A phenylalanine in a helix near the N terminus is the most distinctive residue of this site, an aromatic ring in a patch of aliphatic side chains bordered by charged and polar ones. The target is a RelE family toxin of a type II toxin-antitoxin system from the Bacillus cereus group, and the binder is a nanobody of 114 residues.

Target sequence: MNYEQFLNQQLKPHNVKVKFGQNALRDLKDYDKRTREIIITLLLKRGQSGPLIKPEGIGEPLHGNLKGFTKIKYKNLNLRIVYRPLKDGMILMAVIAVGPRDREKVYNLAVKRLTGFQHEMQKQA

Starting nanobody: QVQLVESGGGLVQAEGSLRLSCLVSGDIDLAIEEGWYRQAPGKQREFVARINVAGKIYYADSVRGRFTISKDNSKKTLYLQMGSLQPEDTAVYYCRLIYFRSYWGQGTQVTVSS

In silico complex, binder last:
Amino acid sequence: MNYEQFLNQQLKPHNVKVKFGQNALRDLKDYDKRTREIIITLLLKRGQSGPLIKPEGIGEPLHGNLKGFTKIKYKNLNLRIVYRPLKDGMILMAVIAVGPRDREKVYNLAVKRLTGFQHEMQKQA
Amino acid sequence: QVQLVESGGGLVQAEGSLRLSCLVSGDIDLAIEEGWYRQAPGKQREFVARINVAGKIYYADSVRGRFTISKDNSKKTLYLQMGSLQPEDTAVYYCRLIYFRSYWGQGTQVTVSS
């Protein structure tokens, strides 16, 4: 299943799109099917709830090197999804990393990916 | 495997009330959407109410203010509380769940007599 296509079809009425960076797609492939489906459903939930950073949406801002990013938490699986919301007519949820919260692993991955991620998102714009 | 079983239908007088239940069985952690549809004889199946995964609720105009959708995640049950029932509410009511595909129950008959 093409998860971006599925997400974008479901989120079209909400004026929201999702785009995975290359490394985030690799993160997804390392999870089993059940966990991938949970991750996709969490992205749907955030897109339907308000994907912008507070106060315009419900995203809690990240700080430091990840300024402009936010996260989705799922306690049941110790899971974090880190994305950058971008608004230009539509809201784009640009996903940089999916991973465990433990010892800030997912945040460290996101920081390492920043330069390549920004380049990827400019090519798509 | 996901299965949906509706219950609570029956015959009721106009202005009466019924509560429909939909028991969800199967291995699903988070449903993408859950809802109720209905089909009267000779008509196409129509939307009644739904809840998306963000918890936002939508109603068809014909039932707004009279019907209430809710769910109890601990019981894996979706409800439709129907009040102020009219004969035009007579239909088979179907539970629907979306989890990367649609799942449908077999339906429960609601008949509203005048």

Every structure here is a model, so each effect on binding is a prediction and none is a measurement. Numbering runs sequentially along each chain and follows no antibody scheme.

The site is mostly helical, with the target's Met1 in a loop and its Tyr74 in a strand. In the binder's CDR1, Asp27 and Asp29 form salt bridges with target Arg34, and Asp29 also lies against Ile38. Binder Leu30 meets target Thr41, Leu42 and Tyr74, while binder Ile32 meets target Phe6, Thr41 and Leu44. In CDR2, Asn52 hydrogen-bonds to target Gln48, Val53 rests on target Leu44 and Lys45, and Ala54 on target Gln48 and Ser49. In CDR3, Tyr99 hydrogen-bonds to target Glu37, and Phe100 nestles among target Met1, Phe6, Glu37 and Ile40.

Each variant changes the binder and is compared with the template, the best design so far. The starting nanobody is the first template.

F100L, in CDR3, is computed to be strongly unfavorable. The template's phenylalanine touches target Met1, Phe6, Glu37 and Ile40, but with leucine the nanobody has no reliable modeled placement. Leucine is still hydrophobic, so the likely loss is the breadth and flatness of the ring.

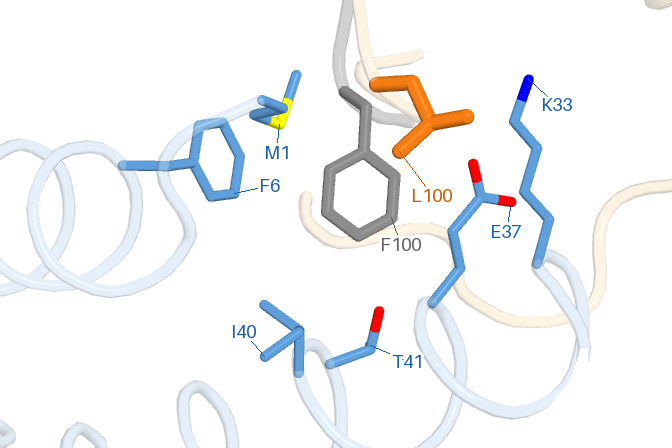
F100L overlaid on the template's pose near target Met1, Phe6, Glu37 and Ile40, with the old side chain gray, the new one orange and target residues blue. The close-ups each come from a single predicted structure, whose polar contacts are dashed; the text counts only contacts that most of the models share.

Next door, Y99W is also computed to be strongly unfavorable. Tryptophan stays in contact with target Glu37 but lacks the hydrogen bond that tyrosine makes to it. A phenolic hydroxyl is a good partner for a carboxylate, and both its loss and the wider ring may contribute.

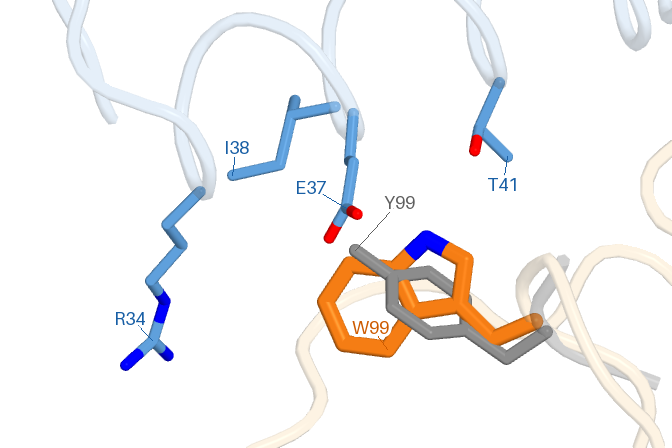
Y99W beside target Arg34, Glu37, Ile38 and Thr41.

For F100W, the computed effect is very unfavorable. The model gives no trustworthy pose to compare with phenylalanine's fit against target Phe6 and Ile40. Since both a smaller aliphatic group and a larger aromatic one fare badly, this spot seems to select for shape as well as hydrophobicity.

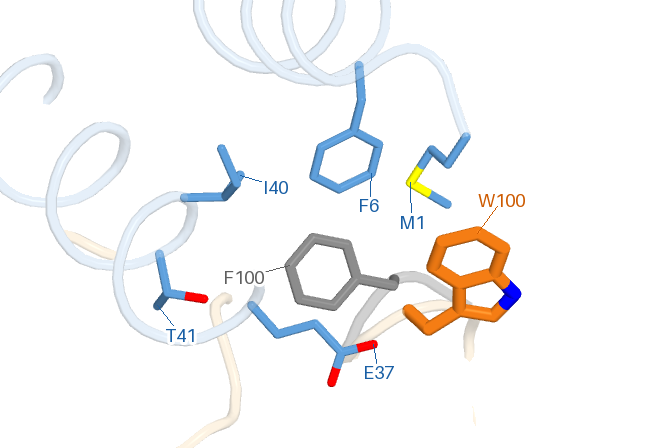
F100W superposed on the template's pose, with target Met1, Phe6, Glu37 and Ile40.

V53I and Y58W in CDR2, combined with Y99F in CDR3, are computed to be highly unfavorable. In the template, Val53 lies on target Leu44 and Lys45, Tyr58 grazes target His14, and Tyr99 offers its hydroxyl to target Glu37. The variant enlarges the first two and removes that hydroxyl. Its placement is uncertain, and no single change can be blamed.

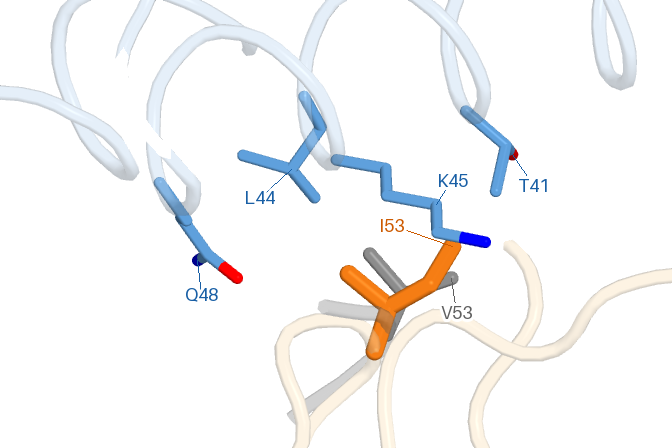
V53I with target Thr41, Leu44, Lys45 and Gln48.

A variant carrying D29W, N52G and V53N comes out as strongly unfavorable in the computation, with no dependable pose. It removes the acid that pairs with target Arg34 and the amide that bonds to target Gln48, and it puts a polar group where valine covers target Leu44. Any of these could be costly, as could the bulk of tryptophan.

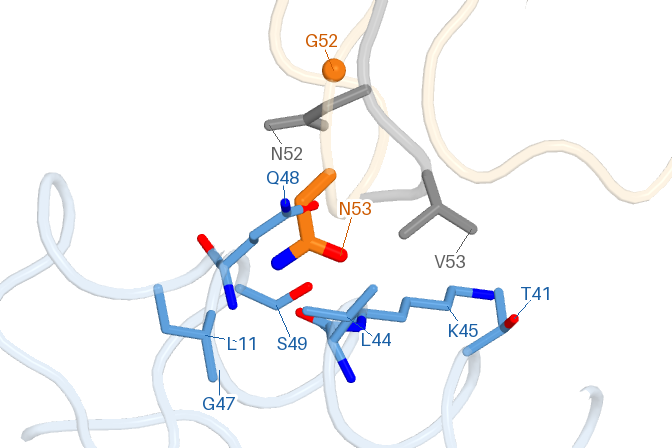
V53N and N52G laid over the template's pose near target Leu44, Lys45, Gln48 and Ser49.

Together, L30P, V53P and Y58M are computed to be very unfavorable. The template's Leu30 reaches target Thr41, Leu42 and Tyr74, its Val53 meets target Leu44 and Lys45, and its Tyr58 only brushes target His14. The variant cannot be placed with confidence. Proline has little reach and restricts the backbone, so it may distort either loop, though the changes are not separated here.

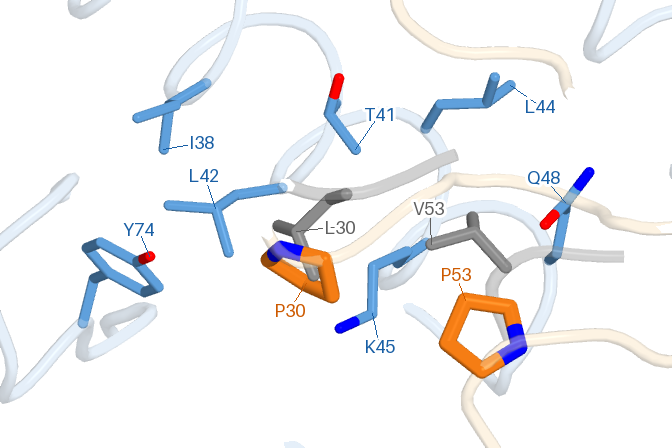
L30P and V53P facing target Thr41, Leu42, Leu44, Lys45 and Tyr74.

I32A, in CDR1, is computed to be unfavorable. Isoleucine spans target Phe6, Thr41 and Leu44, whereas alanine keeps no consistent contact. Other contacts shift too. Binder Leu30 leaves target Thr41 and picks up Glu37 and Ile38, and the backbone of binder Val53 gains a hydrogen bond to target Gln48. Meanwhile binder Asp27 loses its salt bridge to target Arg34, and binder Asp29 comes away from target Ile38. This suggests that isoleucine both fills space and helps seat the loop.

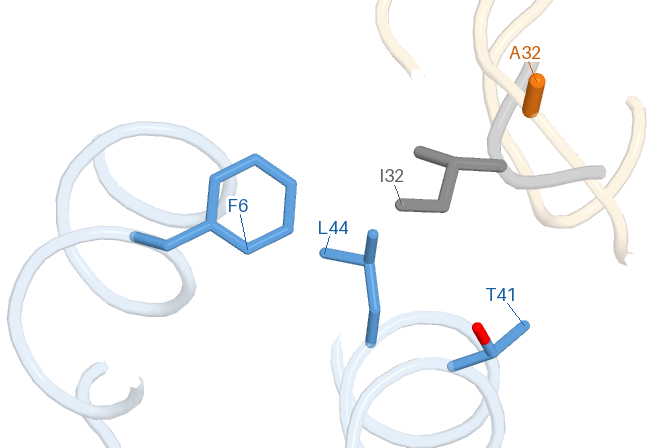
I32A opposite target Phe6, Thr41 and Leu44.

With F100R, the computed result is strongly unfavorable, and the model settles on no reliable arrangement. Arginine could in principle pair with target Glu37. However, the ring it replaces also meets target Met1, Phe6 and Ile40, and a flexible, charged side chain is probably a poor match for those nonpolar neighbors.

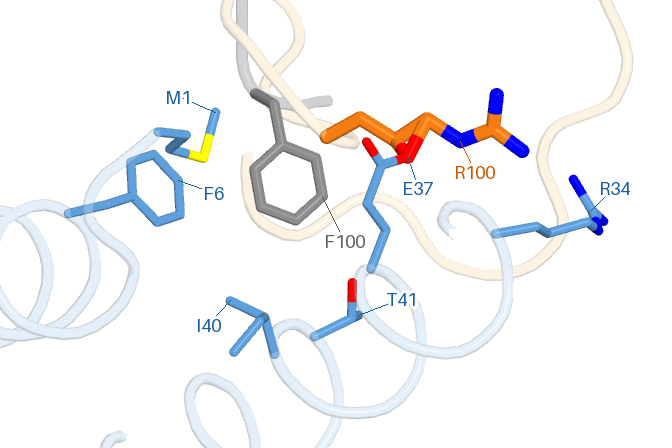
F100R among target Met1, Phe6, Arg34, Glu37 and Ile40.

The change I32F is computed to be highly unfavorable. Phenylalanine touches the same target residues as isoleucine, Phe6, Thr41 and Leu44, while binder Leu30 loses contact with target Leu42. The ring may be too large to sit here without displacing its neighbor, but the contacts alone hardly account for so large a penalty.

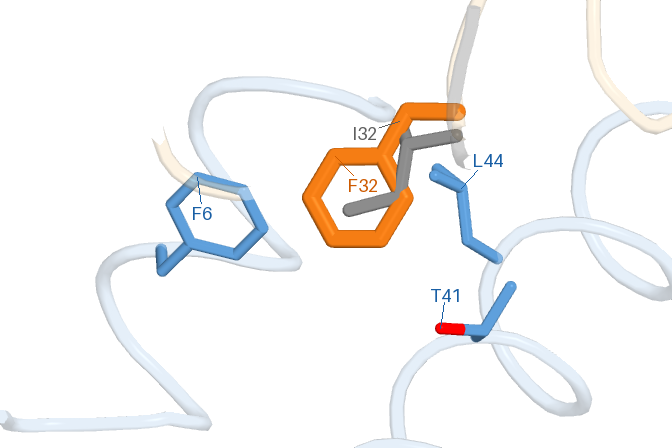
I32F against target Phe6, Thr41 and Leu44.

D29L, N52Q and F100H, one change in each CDR, are computed to be very unfavorable as a set. The variant gives up the charge facing target Arg34, lengthens the amide facing target Gln48, and puts a smaller, more polar ring by target Phe6 and Ile40. No credible pose results. The sensitivity of position 100 makes histidine a suspect, without clearing the other two.

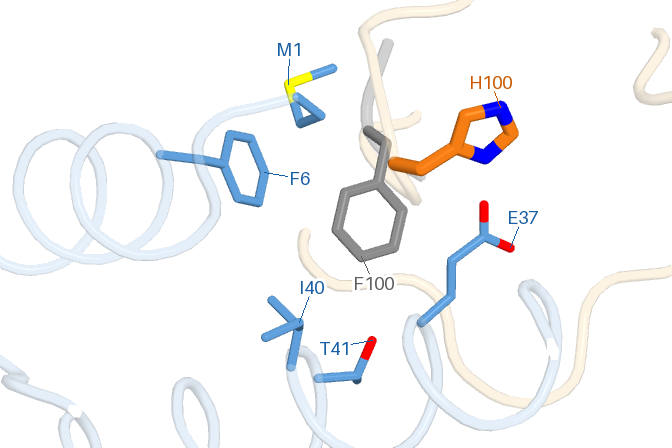
F100H near target Met1, Phe6, Glu37 and Ile40.

In CDR1, L30F is computed to be unfavorable. The ring keeps leucine's contacts with target Thr41, Leu42 and Tyr74, but binder Ile32 no longer touches target Thr41. The stiff aromatic group gains no new partner and may fit the helix surface less well than an aliphatic chain.

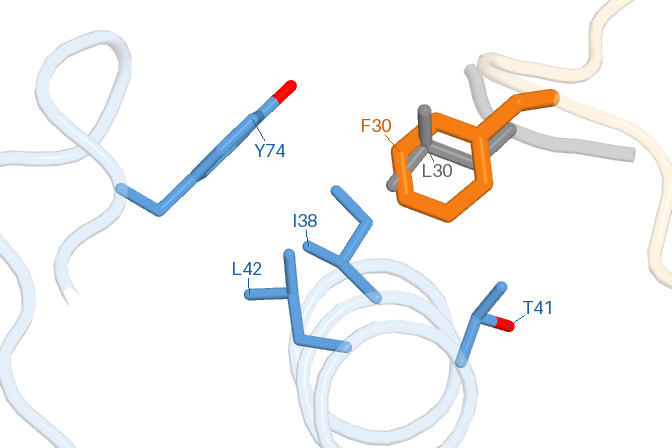
L30F with target Ile38, Thr41, Leu42 and Tyr74.

The combination of D29P and L30M in CDR1 with K56N in CDR2 is computed to be favorable. Proline gives up aspartate's salt bridge to target Arg34 but stays against Ile38. Methionine retains leucine's contacts with target Thr41, Leu42 and Tyr74 and adds Ile38. Asparagine lightly touches target His14 and Gln48, where lysine has no lasting contact. Plausibly, proline steadies the loop while flexible methionine follows the nonpolar surface, but the credit belongs to the group.

This variant becomes the template. In its model, binder Asp27 still pairs with target Arg34, and the backbone of binder Ala54 hydrogen-bonds to target Gln48. Binder Ile32 now meets only target Phe6 and Leu44, and binder Phe100 meets target Phe6, Glu37 and Ile40.

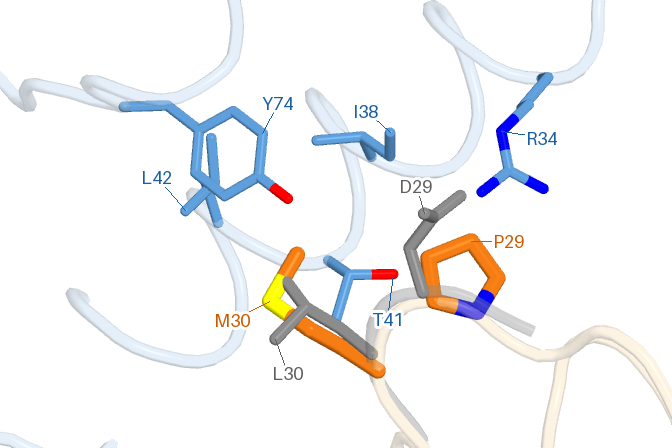
L30M and D29P alongside target Arg34, Ile38, Thr41, Leu42 and Tyr74.

On the new template, I32A, Y99R and F100L are jointly computed to be strongly unfavorable, leaving the binding mode unresolved. Both side chains that meet target Phe6 shrink, and arginine replaces the tyrosine bonded to target Glu37. I32A and F100L are each unfavorable alone in the starting design, so this says little about arginine itself.

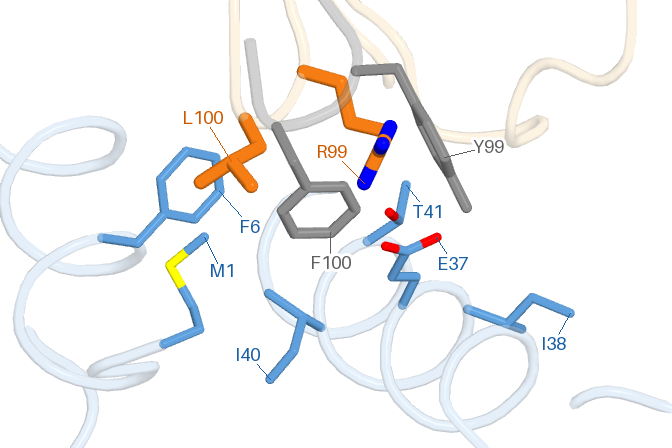
F100L and Y99R overlaid on the template's pose near target Phe6, Glu37, Ile38 and Ile40.

F100L by itself, now on this template, is computed to be highly unfavorable. Once the ring against target Phe6, Glu37 and Ile40 becomes leucine, the model again fails to place the nanobody reliably. The changes in CDR1 and CDR2 evidently do not make up for it.

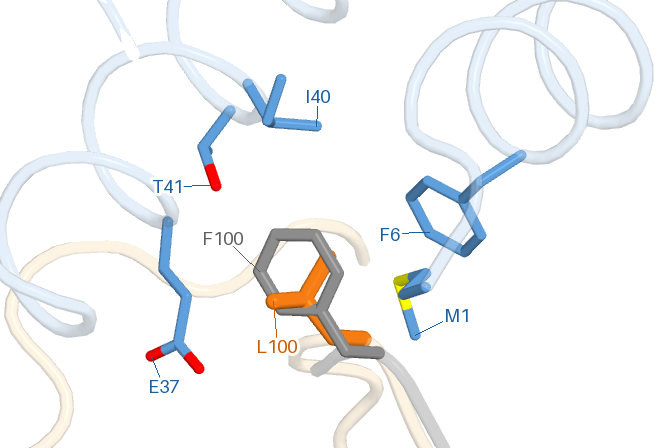
F100L beside target Met1, Phe6, Glu37 and Ile40.

For D27Q, A54Y and F100M together, the computed effect is very unfavorable and the pose is uncertain. Glutamine cannot maintain the remaining salt bridge to target Arg34, tyrosine adds bulk where alanine sits close to target Gln48 and Ser49, and methionine removes the ring beside target Phe6. The last could be enough, so the cost of the other two is unknown.

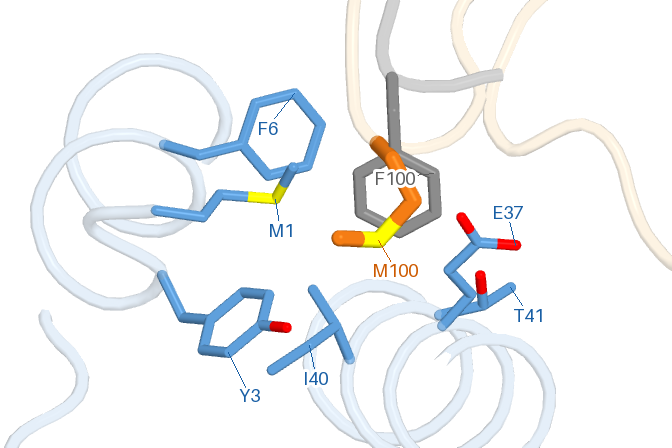
F100M with target Met1, Tyr3, Phe6, Glu37 and Ile40.

Y58F, in CDR2, is computed to be about neutral. Tyrosine makes only glancing contact with target His14, and phenylalanine makes none that persists. The hydroxyl appears to contribute little at this edge of the interface. The template keeps Tyr58.

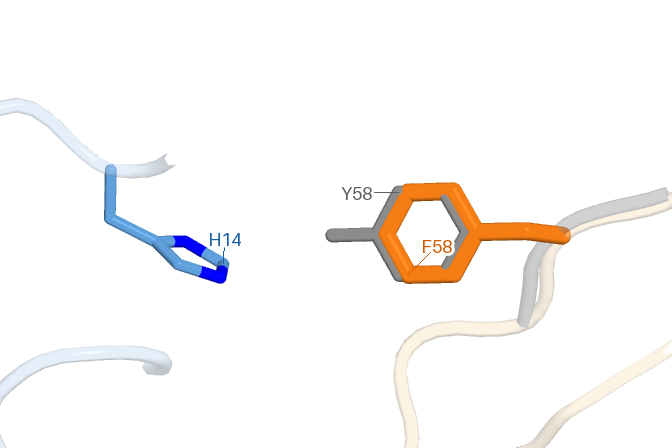
Y58F near target His14.

The computation finds I32T unfavorable. Threonine stays on target Leu44 and touches Thr41, but loses isoleucine's contact with Phe6. It is branched like isoleucine, yet shorter and more polar. Taken with alanine and phenylalanine, this suggests that the position suits a medium-sized aliphatic side chain able to reach both Phe6 and Leu44 on the target.

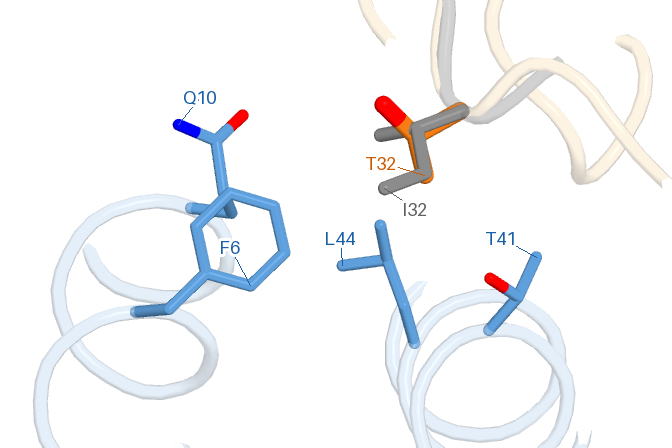
I32T among target Phe6, Gln10, Thr41 and Leu44.

V53T, A54W and F100V are computed to be strongly unfavorable in combination, and yield no convincing pose. Threonine brings a hydroxyl to the contact with target Leu44 and Lys45, tryptophan may crowd target Gln48 and Ser49, and valine is much smaller than the ring facing target Phe6 and Ile40. With position 100 altered too, the CDR2 changes cannot be judged separately.

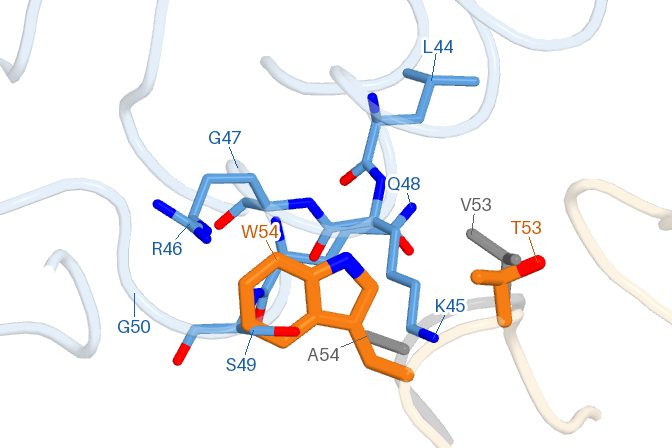
A54W and V53T superposed on the template's pose by target Leu44, Lys45, Gln48 and Ser49.

I98Y, in CDR3, is computed to be favorable. Isoleucine has no stable contact with the target, whereas tyrosine reaches Phe6. The longer, aromatic side chain probably helps by covering more of that ring, which binder Ile32 and Phe100 already touch. Because it is the only change, the gain can be assigned to it, and it is carried forward.

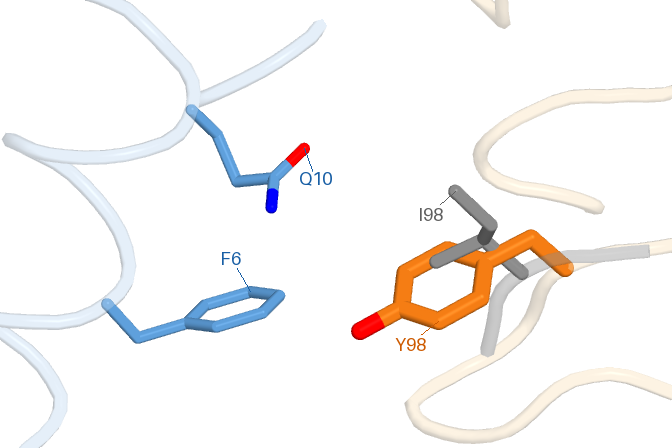
I98Y next to target Phe6 and Gln10.

The best design overall carries D29P, L30M, K56N and I98Y. Its predicted binding is far better than that of the starting nanobody, and its interface is modeled with confidence.

Final nanobody: QVQLVESGGGLVQAEGSLRLSCLVSGDIPMAIEEGWYRQAPGKQREFVARINVAGNIYYADSVRGRFTISKDNSKKTLYLQMGSLQPEDTAVYYCRLYYFRSYWGQGTQVTVSS

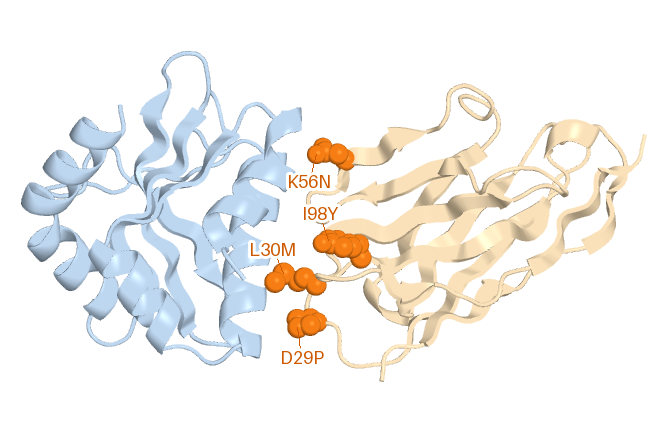
The whole final complex, with the target pale blue, the binder pale orange and the side chains that differ from the start as orange spheres.

The predictions favor a binder that surrounds target Phe6 with well-fitted hydrophobic side chains: phenylalanine at binder position 100, isoleucine at 32 and tyrosine at 98. Phe100, which also meets target Met1, Glu37 and Ile40 in the final model, tolerates none of the replacements tried alone, whether leucine, tryptophan or arginine. Position 32 fares worse with smaller, more polar or aromatic residues. At binder position 99, tyrosine is preferred to tryptophan beside target Glu37. Its hydrogen bond is absent from the final model, so fit may matter as much as the hydroxyl.

Along target Ile38, Thr41, Leu42 and Tyr74, the predictions favor an aliphatic chain over phenylalanine at binder position 30, with Met30 doing best in the company of Pro29 and Asn56. Binder Asp27 keeps a salt bridge to target Arg34, while the one from position 29 can be spared in that combination. In CDR2, the final design retains Asn52 to hydrogen-bond with target Gln48, and compact Val53 and Ala54 against target Leu44, Lys45, Gln48 and Ser49, though none of the three is tested alone. Binder position 58 accepts tyrosine or phenylalanine. Above all, the predictions argue against resizing the side chains at 32, 99 and 100, and favor adding contact from a position such as 98 that starts with none.